Antibody Fv variants against a Pasteurellaceae HMA domain-containing protein

The starting design is an antibody Fv whose heavy-chain (HC) and light-chain (LC) variable domains have no reliably modelled position on the target, an HMA domain-containing protein from Pasteurellaceae. None of these binders has been made or assayed, so all structures and outcomes are computed.

Target sequence: MKKLIQFPVYVTLFCVMLLNPLHATENNEKHVVIQIKEMTCQLCAYLVNKALRDVKGVISTKASIKEHQVQVIAESDVDNETLKAAIYKLNYTPEIVSTEN

Starting design: VH: EVQLQQSGPELEKPGASVKISCMASGYTSTLALMNWVKQSNGKSLEWIGNILTSNGYTRYNQKFKDKATLTVDKSSSTAYMQLKSLTSEDSAVYYCAREEQDEEELDSDVYWGQGTSVTVSS VL: DIVMTQSPATLSVTPGDRVSLSCRASQSILFLLHWYQQKSHESPRLLIKYTSESGIPSRFSGSGSGSDFTLSINSVEPEDVGVYYCQNIYLQPVTFGSGTKLEIK

The two are predicted to dock like this:
Amino acid sequence: MKKLIQFPVYVTLFCVMLLNPLHATENNEKHVVIQIKEMTCQLCAYLVNKALRDVKGVISTKASIKEHQVQVIAESDVDNETLKAAIYKLNYTPEIVSTEN
Amino acid sequence: EVQLQQSGPELEKPGASVKISCMASGYTSTLALMNWVKQSNGKSLEWIGNILTSNGYTRYNQKFKDKATLTVDKSSSTAYMQLKSLTSEDSAVYYCAREEQDEEELDSDVYWGQGTSVTVSS
Amino acid sequence: DIVMTQSPATLSVTPGDRVSLSCRASQSILFLLHWYQQKSHESPRLLIKYTSESGIPSRFSGSGSGSDFTLSINSVEPEDVGVYYCQNIYLQPVTFGSGTKLEIK
């Protein structure tokens, strides 16, 4: 019962759509969580937010002293290494925890 | 009002250790940095490091990393600084300074203890 | 480390004088500088926050940005005698200037 024939047109279209998982639209956003152990003060959080918001394509940031983390919403084509570079300039040590597209 | 009470003067011999306490009262936020600062007679102030009172996370000036150890006891609202392997160069007044934190606004008030004199003599 | 350079080291004045104390950072620290006042036998006291937030009393004011900062006293009073320190709060380690001693002639 290779009734895969029951999927002639629809399955082909779905398979084509599923076979392009890395093709993102230009306006797709990503959510990046960055661990920054040095972020222990309000000024530290302010500086992290400011440094990240100055990166082209960063949409919003939310730093947390309690979690030692910043949540970043950015355009999907923003390189995570560019985000880390902005934080390195503060003499902090960023580590990517997660990235969700 | 936030008040910081430091432990009394210390007179020690070279090679000894000393532990200075700093008890905080009158604060409304538990999210604070306790900074420690050294002042030698006739010298500028030197930042030793700080400790986040909520979880004990520490940061040190590299100059003092092998000299000072910072701890907190949340139940007594007391921060501690231990100085080890004392030499005459450690003779100074040591201050604790509590830096209040606010995750919503950049509004940092700093409150200082009265200072603790440490004298290291042969 | 960011080096904070204060000048002059000592400032001798007459009550009522307008004075300016200079603080220069070895690199830009944006607006992230505090000024402290320390009177004889006292702890430092936070005088001016973030370059220019008004301290008490109002005769004290701060200005500057980047690497050049000024503390101004528009009419010095005898109680202002003491040492004034600037503090970098931008990058760690936190660093202080060597201080300007204000004294009455």

Numbering runs sequentially along each chain and follows no antibody scheme. Each variant is built from and compared with the working design, the best one so far.

1. HC Leu106Ala and HC Val110Ile, both in CDR-H3, give a variant that is predicted to bind worse. One substitution trims a leucine to a methyl group and the other adds a carbon to a branched side chain. With no dependable placement before or after, contacts cannot explain the decline. Neither is kept.

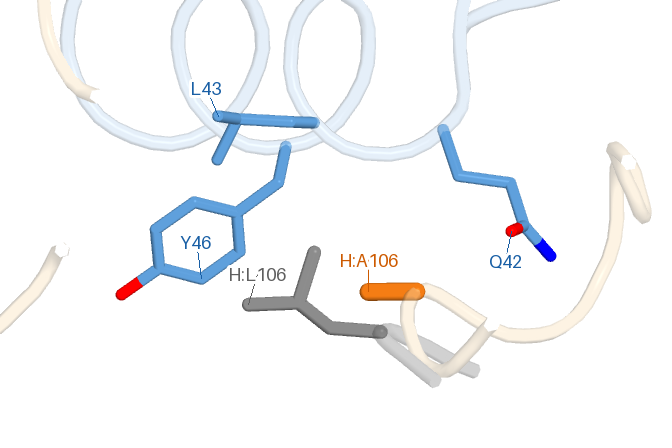
HC Leu106Ala is shown with the old side chain in gray, the new one in orange, and target Gln42, Leu43 and Tyr46 in blue. Each close-up shows one of several predicted models, with close polar atoms joined by dashes; the discussion ignores those that don't recur across predictions.

2. With HC Glu103Arg in CDR-H3 and LC Leu91Met in CDR-L3, predicted binding is about the same. The pair reverses a charge and makes a hydrophobic side chain more flexible, but the Fv's position stays uncertain. The starting design remains the working design.

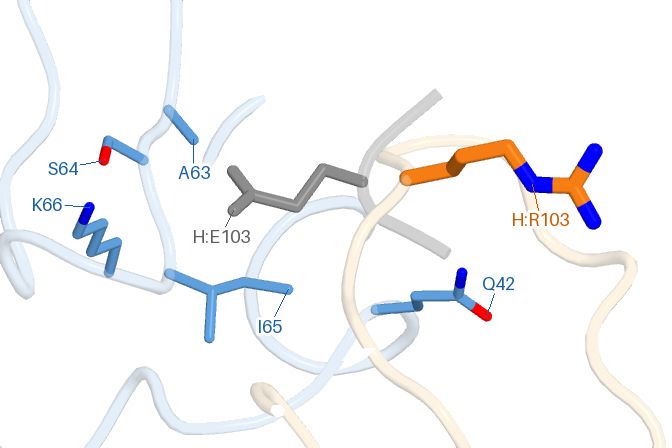
HC Glu103Arg is shown with target Gln42, Ala63, Ser64, Ile65 and Lys66.

3. HC Asn55Asp, in CDR-H2, is predicted to bind better. The Fv now takes a credible position, with HC Asp55 hydrogen bonded to His68 on a target strand. Aspartate is about the size of asparagine but negatively charged, and its carboxylate is a good acceptor for a histidine NH, which may help anchor the loop. This variant becomes the working design.

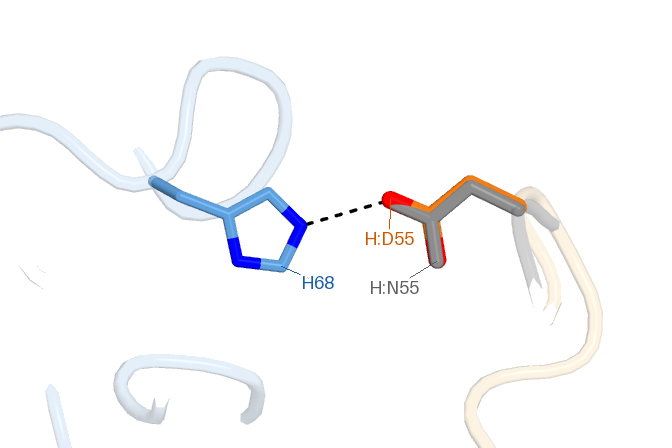
HC Asn55Asp is shown with target His68, the old binder laid onto the new pose.

4. Combining LC Leu32Phe in CDR-L1 with LC Tyr90Phe in CDR-L3 is expected to make a stronger binder. LC Leu32 lay against target Leu43 and Leu47, whereas Phe32 meets Leu43 and Tyr46. LC position 90 loses its hydroxyl and stays against target Leu47. In CDR-H3, HC Glu103 gains contact with target Ser64, and HC Ser108 forms a hydrogen bond to target Gln42. Phenyl rings plausibly suit this largely hydrophobic helical surface, though the gain cannot be assigned to either substitution. Both are carried forward.

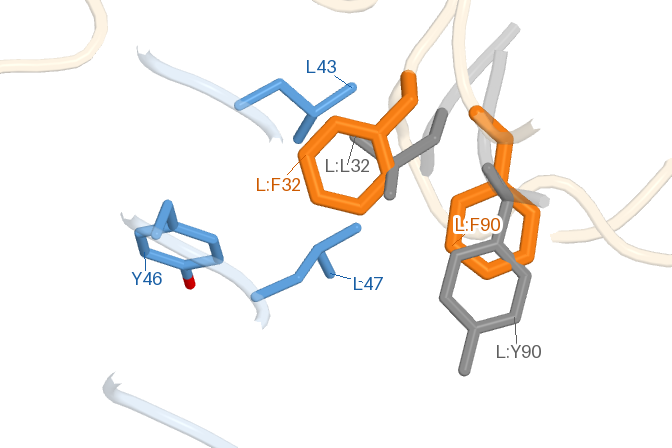
LC Leu32Phe and LC Tyr90Phe are shown with target Leu43, Tyr46 and Leu47.

5. The variant with HC Arg59Tyr in CDR-H2 and HC Glu100Gln in CDR-H3 is expected to be a weaker binder. HC Arg59 donated a hydrogen bond to the backbone of target Glu38, while tyrosine makes no lasting contact. HC position 100 only grazes target Gln42 in either form. Losing arginine's reach is a plausible cause, but removing the charge at position 100 may also matter. Both are dropped.

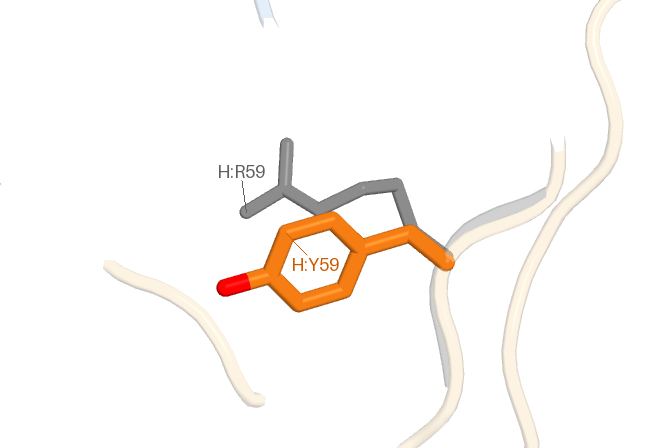
HC Arg59Tyr is shown with the old binder laid onto the new pose and no target residue near enough to draw.

6. LC Gln92Val, in CDR-L3, is predicted to bind about as well as the working design. Neither the polar glutamine nor the smaller, nonpolar valine touches the target consistently, which fits the lack of effect. The substitution is not adopted here.

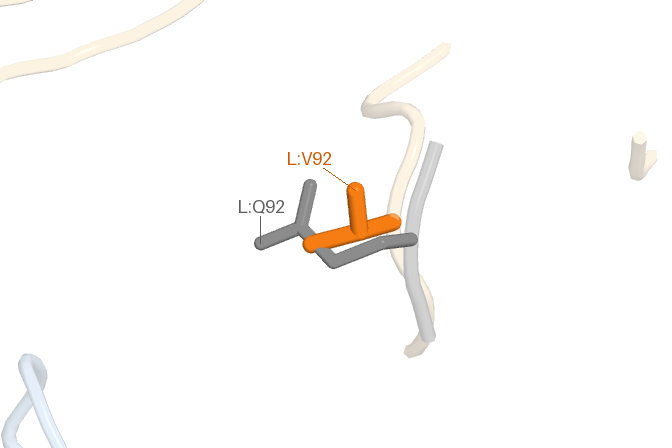
LC Gln92Val is shown with no target residue within drawing range.

7. HC Glu105Gln, in CDR-H3, leaves predicted binding essentially unchanged. Both side chains merely brush target Gln42, so the negative charge here appears to contribute little. The working design keeps its glutamate.

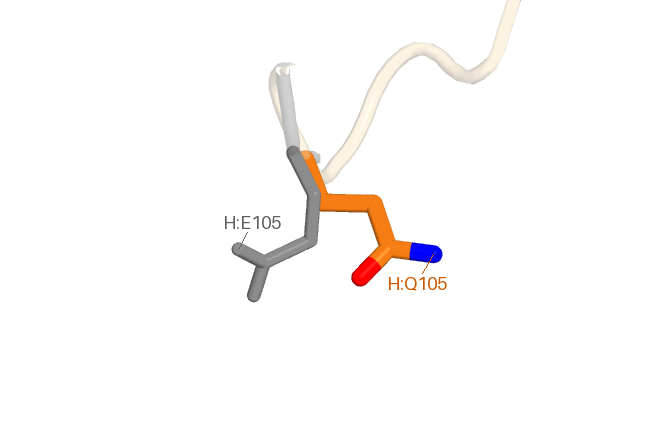
HC Glu105Gln is shown without target residues, none being close enough.

8. Together, HC Leu33Phe in CDR-H1 and HC Glu105Tyr in CDR-H3 are predicted to bind far worse. HC Leu33 rested against target Thr40 and Cys41, and HC Glu105 had only marginal contact with target Gln42. With the aromatic replacements, the Fv can no longer be placed reliably. A rigid ring may crowd the target loop where leucine fitted, but the tyrosine could be responsible too. Both are discarded.

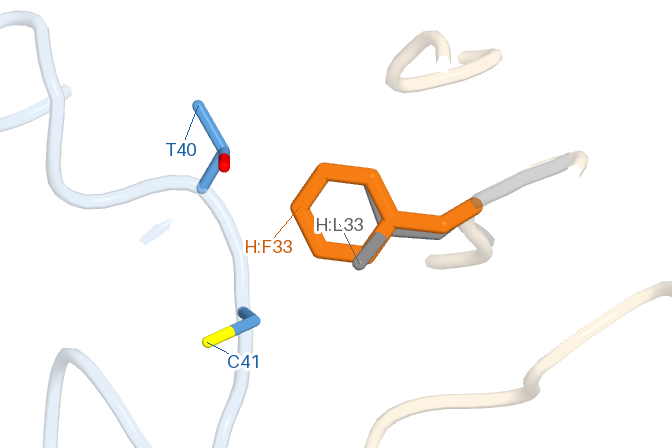
HC Leu33Phe is shown with target Thr40 and Cys41, the variant laid onto the earlier design's pose.

9. HC Tyr57Ile in CDR-H2, paired with LC Tyr50Ser in CDR-L2, is expected to give a much weaker binder. HC Tyr57 spanned target Lys37, Thr40 and His68, but isoleucine reaches only His68. LC Tyr50 was hydrogen bonded to target Gln42, and serine, despite its hydroxyl, makes no stable contact. Both replacements seem too short for the tyrosines' roles, although their costs cannot be separated. The working design is unchanged.

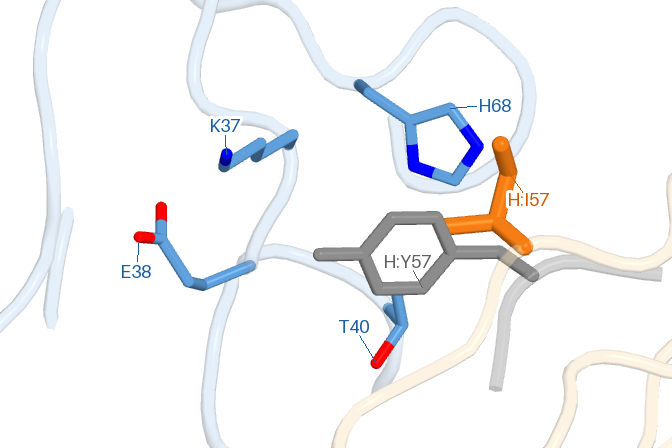
HC Tyr57Ile is shown with target Lys37, Glu38, Thr40 and His68.

10. A variant carrying HC Gln101Leu in CDR-H3 and LC Ile89Phe in CDR-L3 is predicted to bind worse. HC Gln101 sat against target Cys41 and hydrogen bonded to the backbone of target Gln42. Leucine touches target Cys41, Gln42 and Ile65, but the bond is gone, as is the contact between HC Leu52 and target Thr40. LC position 89 only skims target Leu43 either way. Added nonpolar contact may not repay the lost hydrogen bond, though the phenylalanine could share the cost. Neither is retained.

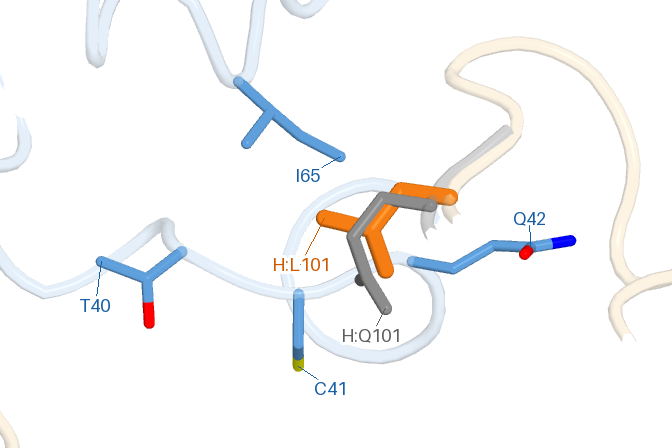
HC Gln101Leu is shown with target Thr40, Cys41, Gln42 and Ile65.

11. LC Ile29Asp in CDR-L1 with LC Gln92Val in CDR-L3 is expected to yield a stronger binder. Neither position has a persistent target contact before or after, but HC Asp107 and HC Ser108 gain hydrogen bonds from their backbones to target Gln42. Since LC Gln92Val alone was neutral in variant 6, the aspartate probably drives the gain, by itself or with the valine. The effect looks indirect, and the contacts do not reveal how it arises. Both enter the working design.

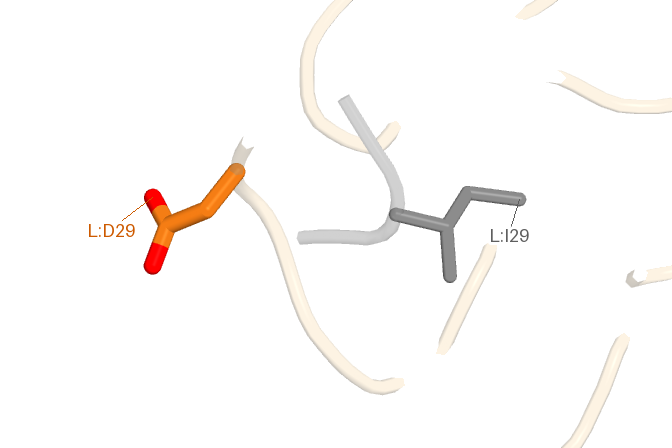
LC Ile29Asp is shown with the old binder laid onto the new pose and no target residue close enough to include.

12. HC Tyr57Asn is predicted to bind much worse. Asparagine keeps contact with target Thr40 but gives up Lys37 and His68. The loss spreads: HC Leu33 leaves target Thr40, HC Arg59 leaves target Glu38, and the HC Asp107 backbone loses its bond to target Gln42. This single substitution suggests that the broad ring both bridges the target's loop and strand and steadies other contacts. Tyrosine stays.

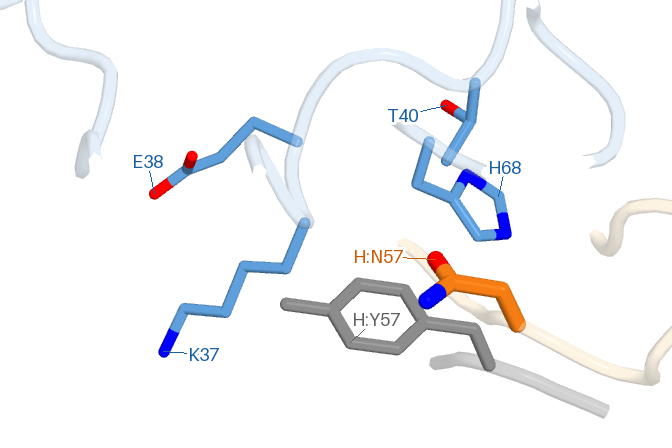
HC Tyr57Asn is shown with target Lys37, Glu38, Thr40 and His68.

13. With HC Leu31Phe in CDR-H1 and HC Tyr57Val, the Fv is expected to be a far weaker binder. HC Phe31 keeps leucine's contact with target Ile65 and adds Lys66, which HC Ser54 now also touches. HC Val57, however, retains only target His68, and HC Leu33 parts from target Thr40. The result fits the other replacements of HC Tyr57 by smaller residues, leaving the phenylalanine's own effect unknown. Neither is carried forward.

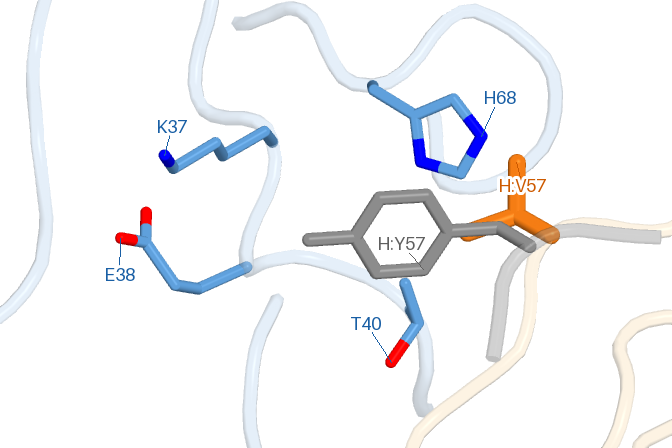
HC Tyr57Val is shown with target Lys37, Glu38, Thr40 and His68.

14. HC Leu31Ala on its own is predicted to bind far worse. Leucine lay against target Ile65, whereas alanine loses that contact and just brushes target Lys66. A methyl group is probably too small to cover the hydrophobic isoleucine on this loop. The working design keeps leucine.

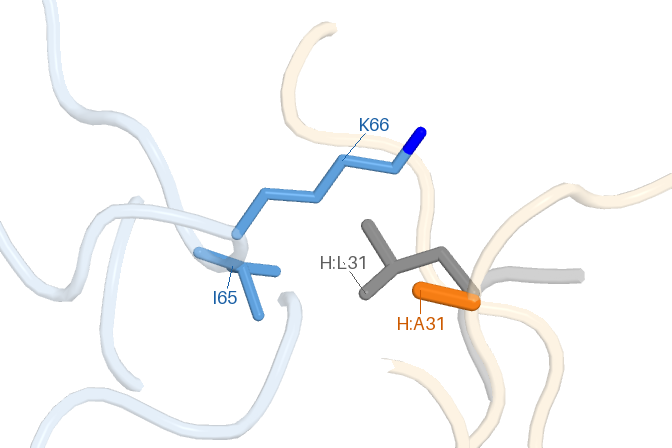
HC Leu31Ala is shown with target Ile65 and Lys66.

15. HC Asp107Tyr in CDR-H3 and LC Phe32Trp in CDR-L1 produce a variant expected to be a weaker binder. HC position 107 still bonds to target Gln42 through its backbone. LC Trp32 stays on target Leu43 but loses Tyr46. In addition, HC Leu106 leaves target Leu43, and the HC Ser108 backbone bond to target Gln42 disappears. Either larger ring may disturb how CDR-H3 sits on the helix. Both are set aside.

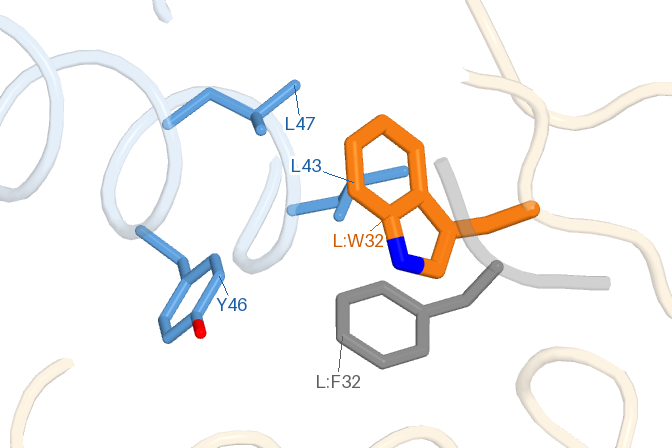
LC Phe32Trp is shown with target Leu43, Tyr46 and Leu47.

The best design overall is variant 11, which carries HC Asn55Asp and LC Ile29Asp, Leu32Phe, Tyr90Phe and Gln92Val. It is predicted to bind far better than the starting design, although confidence in its modelled interface is only moderate.

Final design: VH: EVQLQQSGPELEKPGASVKISCMASGYTSTLALMNWVKQSNGKSLEWIGNILTSDGYTRYNQKFKDKATLTVDKSSSTAYMQLKSLTSEDSAVYYCAREEQDEEELDSDVYWGQGTSVTVSS VL: DIVMTQSPATLSVTPGDRVSLSCRASQSDLFFLHWYQQKSHESPRLLIKYTSESGIPSRFSGSGSGSDFTLSINSVEPEDVGVYYCQNIFLVPVTFGSGTKLEIK

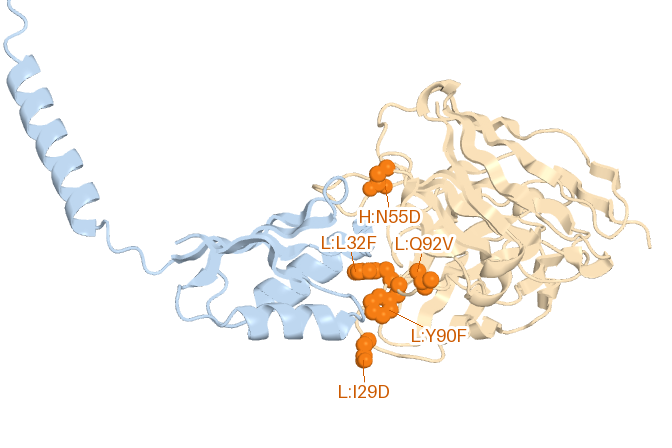
The final complex is shown with the target in pale blue, the binder in pale orange, and side chains that differ from the start as orange spheres.

On the target's helical surface, the predictions favor nonpolar cover for Leu43, Tyr46 and Leu47, supplied by LC Phe32, Ile89 and Phe90 and HC Leu106. Target Gln42 calls for hydrogen-bond partners: HC Gln101 bonds to its backbone, and HC Asp102, Glu105, Asp107 and Ser108 use their own backbones, with serine adding its hydroxyl. Away from direct contact, LC Asp29, alongside Val92, appears to support this network.

At the target's loops and strand, the clearest preferences are a broad aromatic ring at HC 57 across Lys37, Thr40 and His68, a leucine-sized hydrophobe at HC 31 against Ile65, and a carboxylate at HC 55 for His68. HC Leu33 covers target Thr40 and Cys41, HC Leu52 adjoins Ile65, HC Arg59 reaches Glu38, and HC Glu103 bonds to the backbone of Ile65 and Lys66.

Above all, the predictions argue against shrinking HC Tyr57 or Leu31. More tentatively, because these substitutions came in pairs, they disfavor removing the polar reach of HC Arg59, HC Gln101 or LC Tyr50, and adding ring bulk at HC 33, 105 or 107 or beyond phenylalanine at LC 32.